# Computed edits to a minibinder against an IPExxxVDY family protein

The target is an IPExxxVDY family protein from Sporocytophaga; the sequence used may be one domain of it.

Target sequence: MKTTKLVVDYEYDFEFFAIISSVKAHKLAWSINKVLSINLCKQEDIKLDFIKDWKLVITNYIYEKEYSVFRLLKNRSCESENLPKPFLVPELKEYDYFIHMSGEVMLFETAELFEKLKELQIVQYVKKIEVNKLKSKENLIF

Starting binder, a minibinder of 82 residues: NEEEEIKERVKEFLLEDIVEEIAEMFHDEELIEDFIEFLEEIISDESLTAEEIIEDIITALQVYFGKDSNEIVEKVREQMAQ

Computed backbone of the complex, before any changes:
């Protein structure tokens, strides 16, 4: 019987969006809830451990449906002093937040998501990201 | 009118009882202050009904404090039932 090693390739089956916004995470999460009519709820921080005792502590919010998962993630780690790369995705360090949509059904189509997010005055910029081109894509498997 | 009286009762409950509960349960002063500012924004929105204010506060509790706020969320729901 085969192990689950082949499943690793399917872990990149999510859509990923980067956001420039200077507001605090809870303010953005609440605004997204209103414009998209969803219920993001704060979750325990995502902790990524690296060699030499440094780790990332990532603020995150989740909205789960039966077949869909929608996450808001803060790029900069909460405990970032003295870290060489204090970002979830260091190659995208100019972005403050990410949206991560996964599941058998995506909760929103890209065009709809962009239209709604651009209604928010606190969102300065949003861009869809090609995950397979990211060096740090292994950090985005939850 | 009756709707305005209901809204004032809800605002008083939120500002007096719920804020005190949050301050007793959580210890992050900056986060608590941010929530209180946000609460004041919601209750100042004259376009919201009392029911909408309650639902927005429940959502905000879950956004700011997550599952740890569930007891407080239930108290807010109980107020709405009255």
């Amino acid at each position: 019987m085969k192990t689950t090693k082949l499943v690793v390739d399917y872990e990149y089956d999510f859509e990923f969006f980067a956001i420039i916004s200077s507001v605090k995470a809870h303010k953005l999460a609440w605004s997204i809830n209103k414009v998209l009519s969803i219920n993001l709820c704060k979750q325990e921080d995502i902790k990524l451990d690296f060699i030499k005792d440094w780790k990332l502590v990532i603020t995150n919010y989740i909205y789960e449906k039966e077949y869909s998962v929608f996450r808001l993630l803060k790029n900069r780690s909460c405990e970032s002093e003295n870290l060489p790369k204090p970002f979830l995705v260091p190659e995208l360090k100019e972005y403050d937040y990410f949206i991560h949509m996964s599941g058998e059904v995506m909760l929103f189509e890209t065009a709809e998501l962009f239209e709604k997010l651009k209604e928010l005055q606190i969102v300065q910029y949003v861009k869809k990201i090609e995950v397979n081109k990211l060096k740090s894509k292994e950090n985005l498997i939850f | 009118n009756e709707e305005e009286e209901i809204k004032e009762r809800v605002k008083e409950f939120l500002l007096e009882d719920i804020v005190e509960e949050i301050a007793e349960m959580f210890h992050d002063e900056e986060l608590i202050e941010d929530f209180i500012e946000f609460l004041e924004e919601i209750i100042s929105d004259e376009s919201l009904t009392a029911e909408e204010i309650i639902e927005d506060i429940i959502t905000a509790l879950q956004v700011y404090f997550g599952k740890d706020s569930n007891e407080i969320v239930e108290k807010v729901r109980e107020q709405m039932a009255q």

Every structure and every outcome described here was computed, not measured, so all statements about binding are predictions.

1. The first candidate carried F38Y, in the binder's second helix. Once F38Y is introduced, the interaction between this binder and the target is predicted to weaken by a large margin. In the parent sequence, F38 lay against the target's W30, one aromatic side chain on another. Tyrosine keeps the ring and adds a polar hydroxyl, but the model could not place the edited binder with confidence. That leaves no new contacts to read, and the cause stays open. F38 was kept.

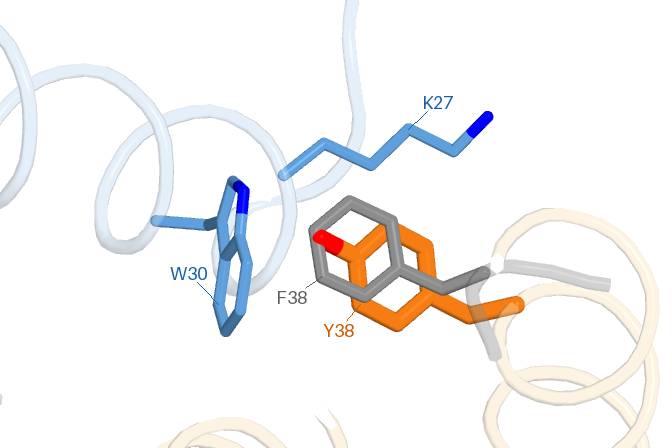
Close-up of F38Y, with the old side chain in gray, the new one in orange and the target's K27 and W30 in blue. Each close-up shows one of several predicted models, with close polar atoms joined by dashes; the description keeps to bonds found in a majority of the models.

2. The next candidate carried Y64L, in the binder's third helix. Applied to this binder, Y64L is predicted to be beneficial for binding the target, by a plain margin. Y64 had rested against the target's H26, and L64 did the same. The differences showed up in its neighbors: binder F38 now also touched H26 and K27, and binder V63 reached A29. One plausible reading is that the smaller, wholly nonpolar leucine let the nonpolar residues around it settle closer to the target. Y64L was carried forward into the parent sequence.

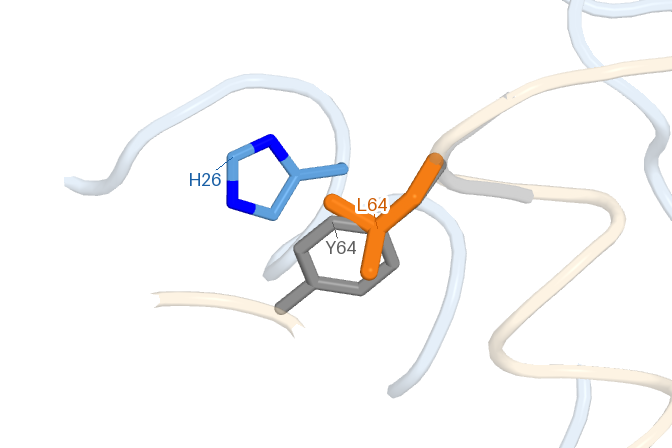
Close-up of Y64L beside the target's H26.

3. Two edits came together here: L31I in the second helix and L64V in the third. The L31I/L64V change is predicted to be neutral for binding. At position 31 there was only a faint contact with the target's H26, before and after. At position 64, the firm leucine contact with H26 thinned to a slight one with H26 and K42, as might be expected of a shorter side chain. Elsewhere, binder D34 gained contact with K27, while D56 lost W30 and V63 lost A29. These shifts do not explain why the result came out level. The parent sequence was unchanged.

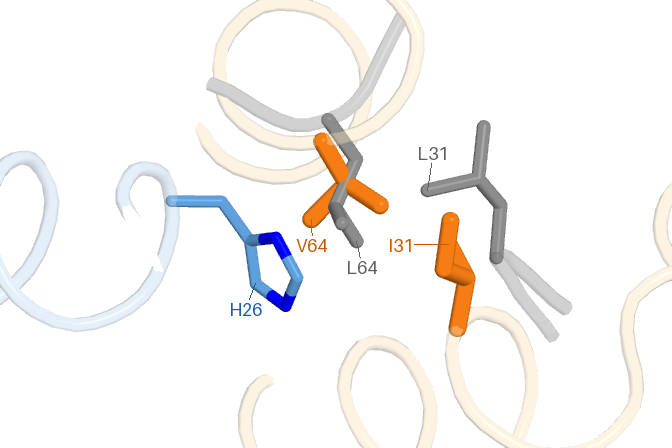
Close-up of L64V and L31I beside the target's H26.

4. This candidate paired D56N with T59S, both in the third helix. Predicted binding after D56N/T59S is far stronger. D56 had touched the target's W30 and formed a salt bridge with K34. N56 gave up the salt bridge, kept W30, and made a hydrogen bond to W30 through its own backbone. T59 had leaned on W30, whereas S59 hydrogen-bonded to N33. Binder E41 gained contact with W30 and V63 with Y61; D34 lost a hydrogen bond to H26, and A60 lost W30. The new polar contacts may outweigh the lost salt bridge, but the pair cannot be split from this result alone. Both edits joined the parent sequence.

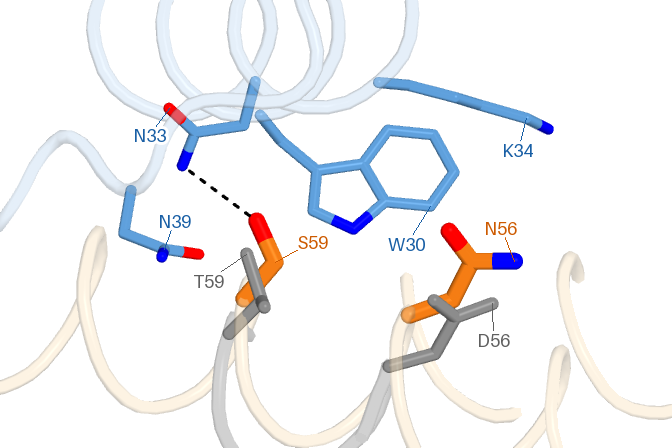
Close-up of D56N and T59S with the target's W30, N33, K34 and N39.

5. The candidate that followed carried L64I, in the third helix. Against the parent sequence, L64I likely loses on binding, by a plain margin. Position 64 touched the target's H26 before the edit and after it, and no other contact changed. The contacts therefore do not account for the drop. Leucine and isoleucine match in size and polarity, so the branching of the side chain is the remaining difference, and its role is only a guess. L64 stayed.

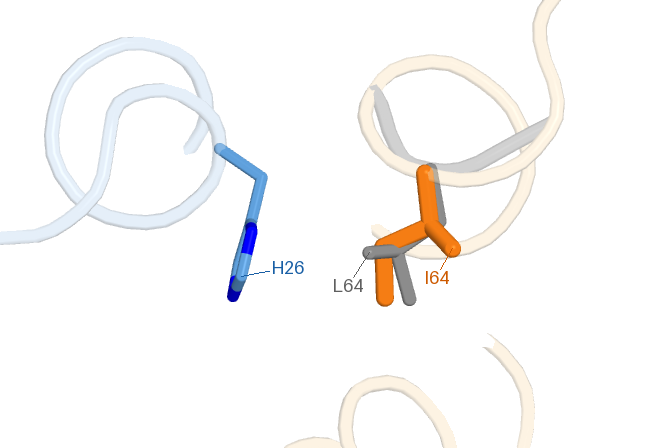
Close-up of L64I beside the target's H26.

6. Here F38L in the second helix was joined by N56D in the third. The F38L/N56D variant was built from the parent sequence, and toward the target it is predicted to be plainly the weaker binder. L38 still touched H26, K27 and W30, as F38 had. D56 kept its contacts with W30 and added a salt bridge with K34. Losses came nearby: D34 gave up its salt bridge with K24, S59 its hydrogen bond to N33, and Q62 its contact with C41. In return, L31 touched K42, and E37 paired with K24 and hydrogen-bonded to H26. Leucine lacks the aromatic ring that F38 offers W30, which may have contributed, though the two edits were not separated. Neither was kept.

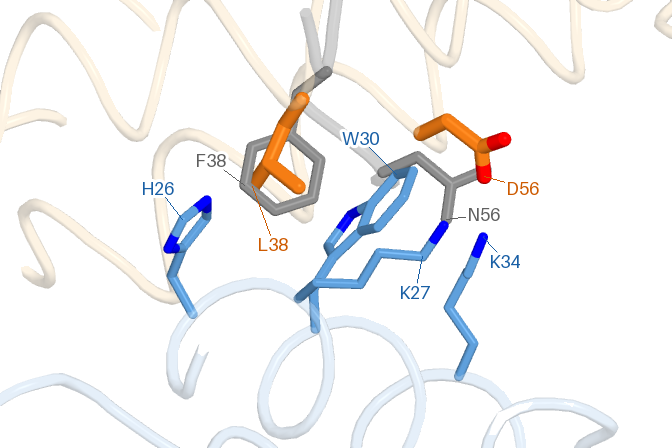
Close-up of F38L and N56D with the target's H26, K27, W30 and K34.

7. This time the edits were D34L in the second helix and V63I in the third. Once D34L/V63I is introduced, the interaction between this binder and the target is predicted to weaken greatly. D34 had formed a salt bridge with the target's K24 and touched H26. L34 kept only H26, since an uncharged side chain cannot pair with a lysine. I63 held on to H26, A29 and W30 but lost Y61. Binder E41 lost both its salt bridge with K27 and its contact with W30, F38 lost K27, and S59 gained W30. The missing charge at position 34 is a likely contributor, but the share of each edit is unknown. The parent sequence stood.

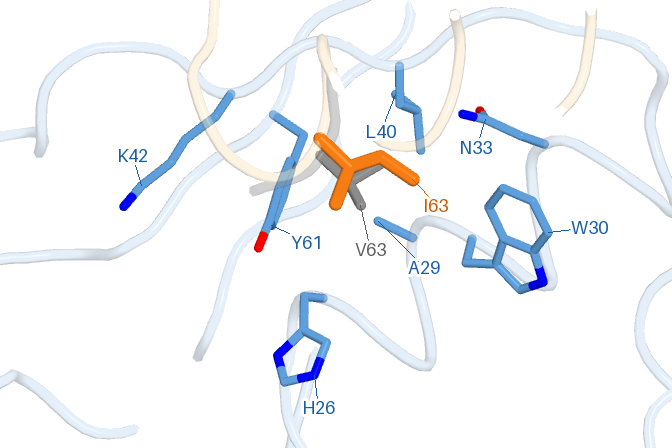
Close-up of V63I with the target's H26, A29, W30, N33, L40, K42 and Y61.

8. The following candidate carried E29Q, in the second helix. Applied to this binder, E29Q is predicted to be neutral for binding the target. Neither the glutamate nor the glutamine made a steady contact with the target. The edit removes a negative charge, and with no partner in reach, that charge probably mattered little. E29 was retained.

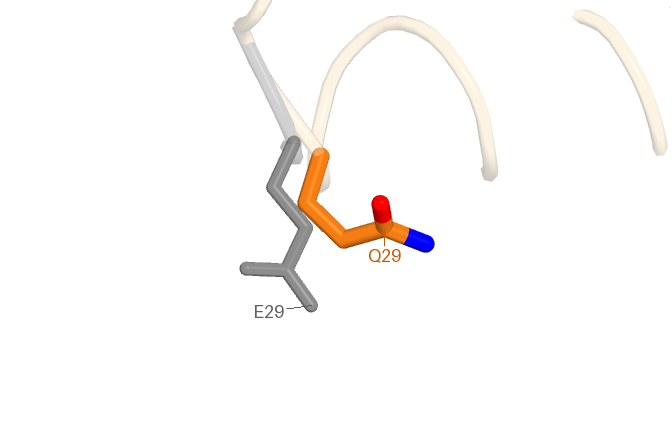
Close-up of E29Q, where no target residue is close enough to be drawn.

9. Two edits were combined, F38W in the second helix and S59V in the third. The F38W/S59V change is predicted to hurt binding badly. W38 touched H26 and W30 but no longer K27. V59 could not replace the serine's hydrogen bond to N33, having no polar group in its side chain, and met W30 only faintly. Around them, E41 and I42 lost contact with W30, and N56 lost its backbone hydrogen bond to W30. V63 gained a backbone-to-backbone hydrogen bond with K42. The bulkier tryptophan may have disturbed this packing, though S59V could share the blame. The parent sequence was left as it was.

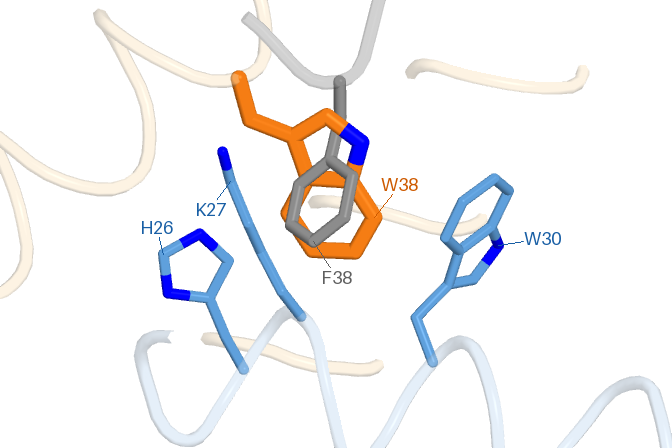
Close-up of F38W with the target's H26, K27 and W30.

10. N56D, in the third helix, was now tried alone. Predicted binding after N56D is about the same. The backbone hydrogen bond to W30 and the contact with it both remained, and D56 added a salt bridge with K34. An extra charge pair might be expected to help, but its gain may be offset by the cost of stripping water from the charges. The result also suggests that N56D was not, by itself, what weakened the earlier pairing with F38L. N56 remained in place.

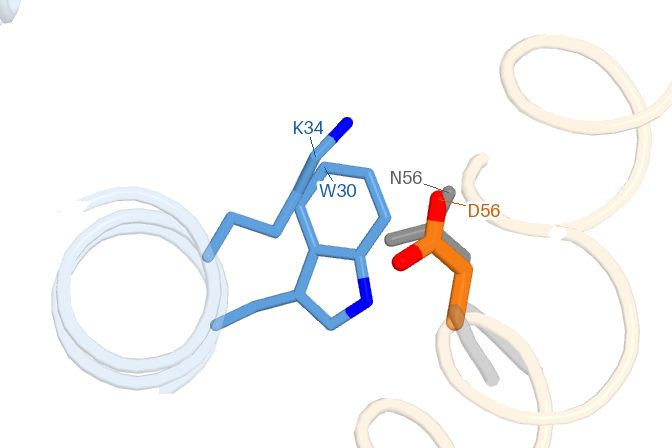
Close-up of N56D with the target's W30 and K34.

11. F38Y, in the second helix, was tried again, now on the improved parent sequence. Against that parent, F38Y likely ties on binding. Y38 kept F38's contacts with H26, K27 and W30. Its side chain also hydrogen-bonded to the backbone of H26 and K27 and to H26 itself, and D34 gained a hydrogen bond to H26. The hydroxyl seems to have found partners here, which may offset its polarity. The same edit had fared far worse on the starting design, so its effect depends on the surrounding sequence. F38 was kept.

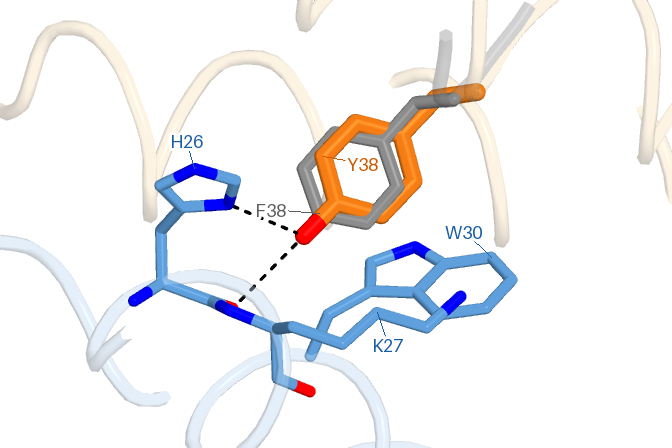
Close-up of F38Y with the target's H26, K27 and W30.

12. F38Y in the second helix returned alongside S59M in the third. The F38Y/S59M variant was built from the parent sequence, and toward the target it is predicted to be neither stronger nor weaker. Y38 again kept its three neighbors and hydrogen-bonded to H26, side chain and backbone. M59 lost the serine's hydrogen bond to N33 but lay against W30, N33 and K34. D34, N56 and Q62 gained hydrogen bonds to H26, K34 and N39. Against that, E41 lost K27 and W30, and N56 lost its backbone hydrogen bond to W30. Gains and losses may simply have balanced. Neither edit was adopted.

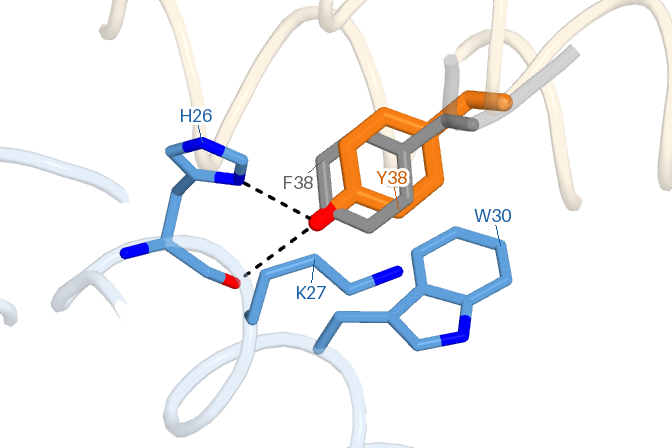
Close-up of F38Y with the target's H26, K27 and W30.

13. The next edit was K75M, in the binder's fourth helix. Once K75M is introduced, the interaction between this binder and the target is predicted to persist essentially unaltered. Neither lysine nor methionine made a steady contact with the target, so swapping a charged side chain for a nonpolar one had little at the interface to act on. K75 stayed.

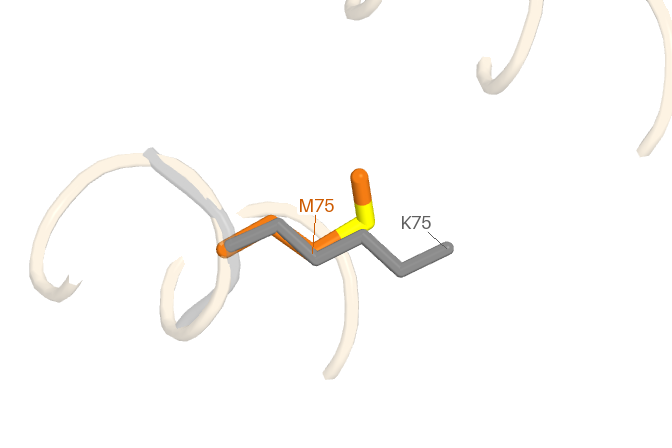
Close-up of K75M, where no target residue is close enough to be drawn.

14. This candidate joined E30D in the second helix to V63L in the third. Applied to this binder, E30D/V63L is predicted to be strongly detrimental to binding the target. E30 had only a faint contact with K24, and D30 had none. L63 kept A29, W30 and Y61 but lost H26. F38 lost K27, E41 traded its salt bridge with K27 for a hydrogen bond to W30, and N56 lost its backbone hydrogen bond to W30. D34 gained a hydrogen bond to H26, and E37 a salt bridge with K27. Leucine is larger than valine and may crowd this spot, but the two edits were not separated. The parent sequence was retained.

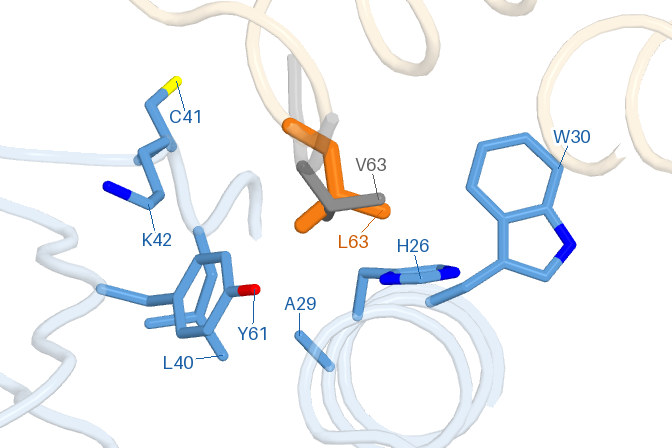
Close-up of V63L with the target's H26, A29, W30, L40, C41, K42 and Y61.

15. S59D and V63M, both in the third helix, came next. The S59D/V63M change is predicted to hurt binding, by a plain margin. D59 exchanged the serine's hydrogen bond to N33 for a salt bridge with K34 and contact with W30. M63 kept all four of V63's neighbors and added a backbone-to-backbone hydrogen bond with K42. D34 and E37 each gained a hydrogen bond to H26. The losses were F38's contact with K27, and those of E41 and I42 with W30. The longer methionine may have pushed these neighbors aside, but that is only one possibility. Neither edit was kept.

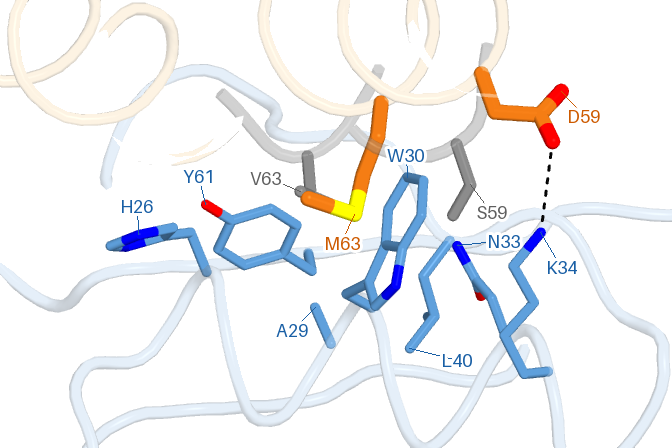
Close-up of V63M and S59D with the target's H26, A29, W30, N33, K34, L40 and Y61.

16. The edit here was N1S, in the loop at the start of the binder. Predicted binding after N1S is about the same. Neither side chain made a steady contact with the target, and one small polar residue replaced another, so little change would be expected. N1 stayed.

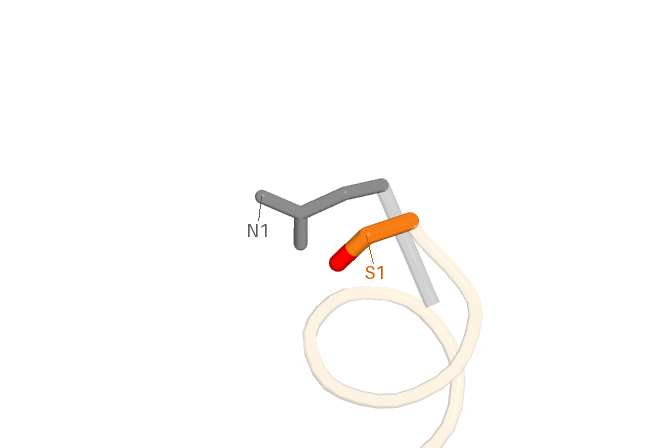
Close-up of N1S, where no target residue is close enough to be drawn.

17. E30T, in the second helix, was tried alone. Against the parent sequence, E30T likely ties on binding. The glutamate's faint contact with K24 disappeared with its charge, at no visible cost. That contact therefore seems dispensable, which shifts suspicion for the failed E30D/V63L pair toward V63L, although E30D was never tested alone. E30 was kept.

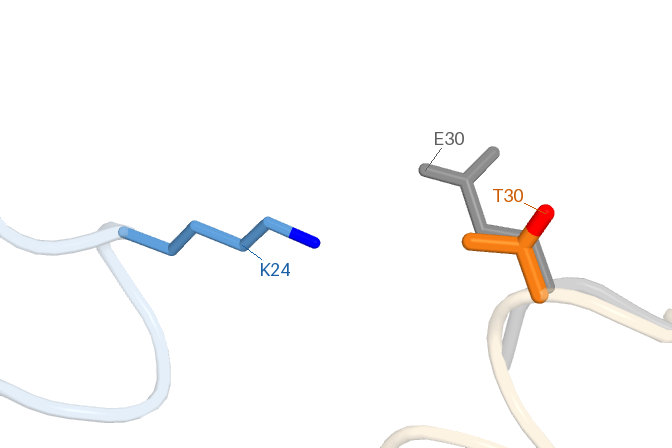
Close-up of E30T with the target's K24.

18. E41D in the second helix was combined with V63R in the third. The E41D/V63R variant was built from the parent sequence, and toward the target it is predicted to be by far the weaker binder. E41 had paired with K27 and touched W30, while V63 had touched H26, A29, W30 and Y61. The model gave no confident placement for the edited binder, so neither new side chain can be assigned contacts. A long, charged arginine is a poor replacement for a small nonpolar valine, and probably contributed. The parent sequence was unchanged.

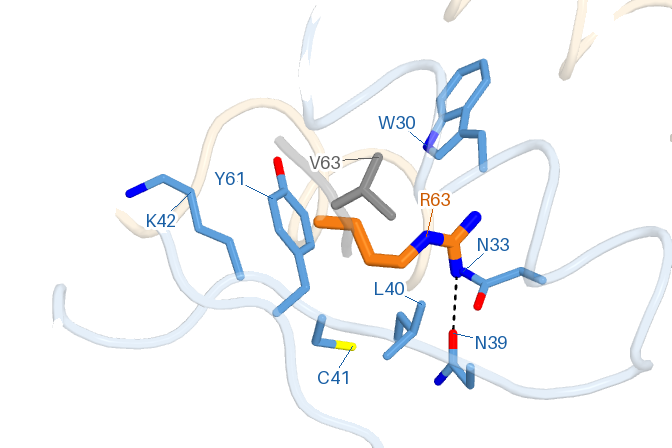
Close-up of V63R with the target's W30, N33, N39, L40, C41, K42 and Y61.

19. F38V in the second helix was paired with Q62D in the third. Once F38V/Q62D is introduced, the interaction between this binder and the target is predicted to weaken severely. V38 kept only W30, losing H26 and K27. D62 held the same contacts as Q62: C41, and a backbone-to-backbone hydrogen bond with K42. The smaller valine's lost reach is the likelier cause, though the new charge at position 62 cannot be ruled out. Neither edit was carried forward.

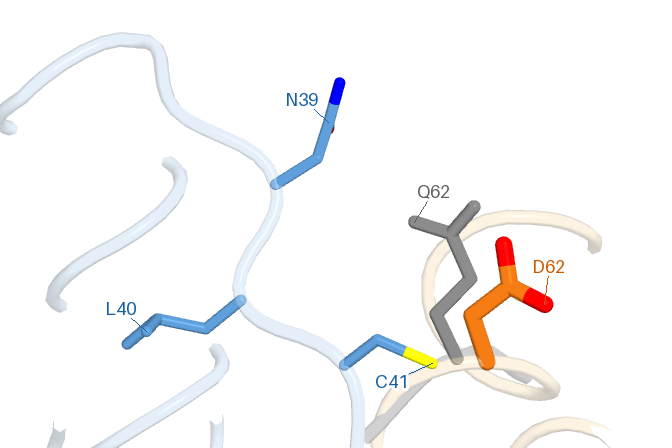
Close-up of Q62D with the target's N39, L40 and C41.

The overall best was the candidate carrying D56N/T59S on top of Y64L, predicted to bind far more strongly than the starting design.

Final binder: NEEEEIKERVKEFLLEDIVEEIAEMFHDEELIEDFIEFLEEIISDESLTAEEIIENIISALQVLFGKDSNEIVEKVREQMAQ

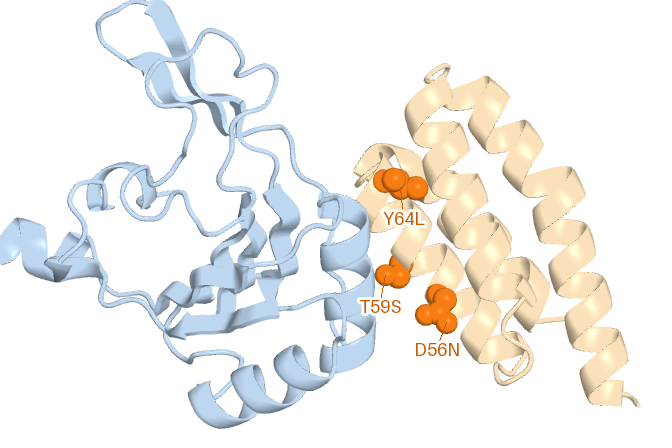
The whole final complex, with the target in pale blue, the binder in pale orange and the side chains that differ from the start as orange spheres.

What this target wants, as far as the predictions show, is a compact nonpolar patch against H26, A29, W30 and Y61, framed by acidic side chains that answer its lysines. Position 38 favors a large aromatic residue. Phenylalanine was never beaten, and tyrosine matched it only in the improved background; leucine, tryptophan and valine all came out weaker, each alongside another edit. Position 63 favors valine: isoleucine, leucine, methionine and arginine all appeared in losing pairs, so larger side chains look risky there, though none was tested alone. Position 64 favors leucine over tyrosine or isoleucine, while valine tied when joined with L31I.

Around that patch, D34 pairs with K24 and E41 with K27. Keeping both acids is the cautious choice, since D34L and E41D appeared only in candidates that fell far behind, each with a change at V63. Position 56 accepts asparagine or aspartate about equally in the final background. Position 59 seems to suit a small polar serine. It arrived with D56N in a large gain, and valine and aspartate there belonged to losing pairs, but methionine tied beside F38Y. Q62 is best left alone, as its one replacement was never isolated.

Positions 1, 29 and 75, which make no steady contact, tolerated their edits, and so did E30 when changed to threonine. The predictions favor leaving the core at 38, 63 and 64 intact, avoiding extra bulk or charge at 63, and testing edits there one at a time.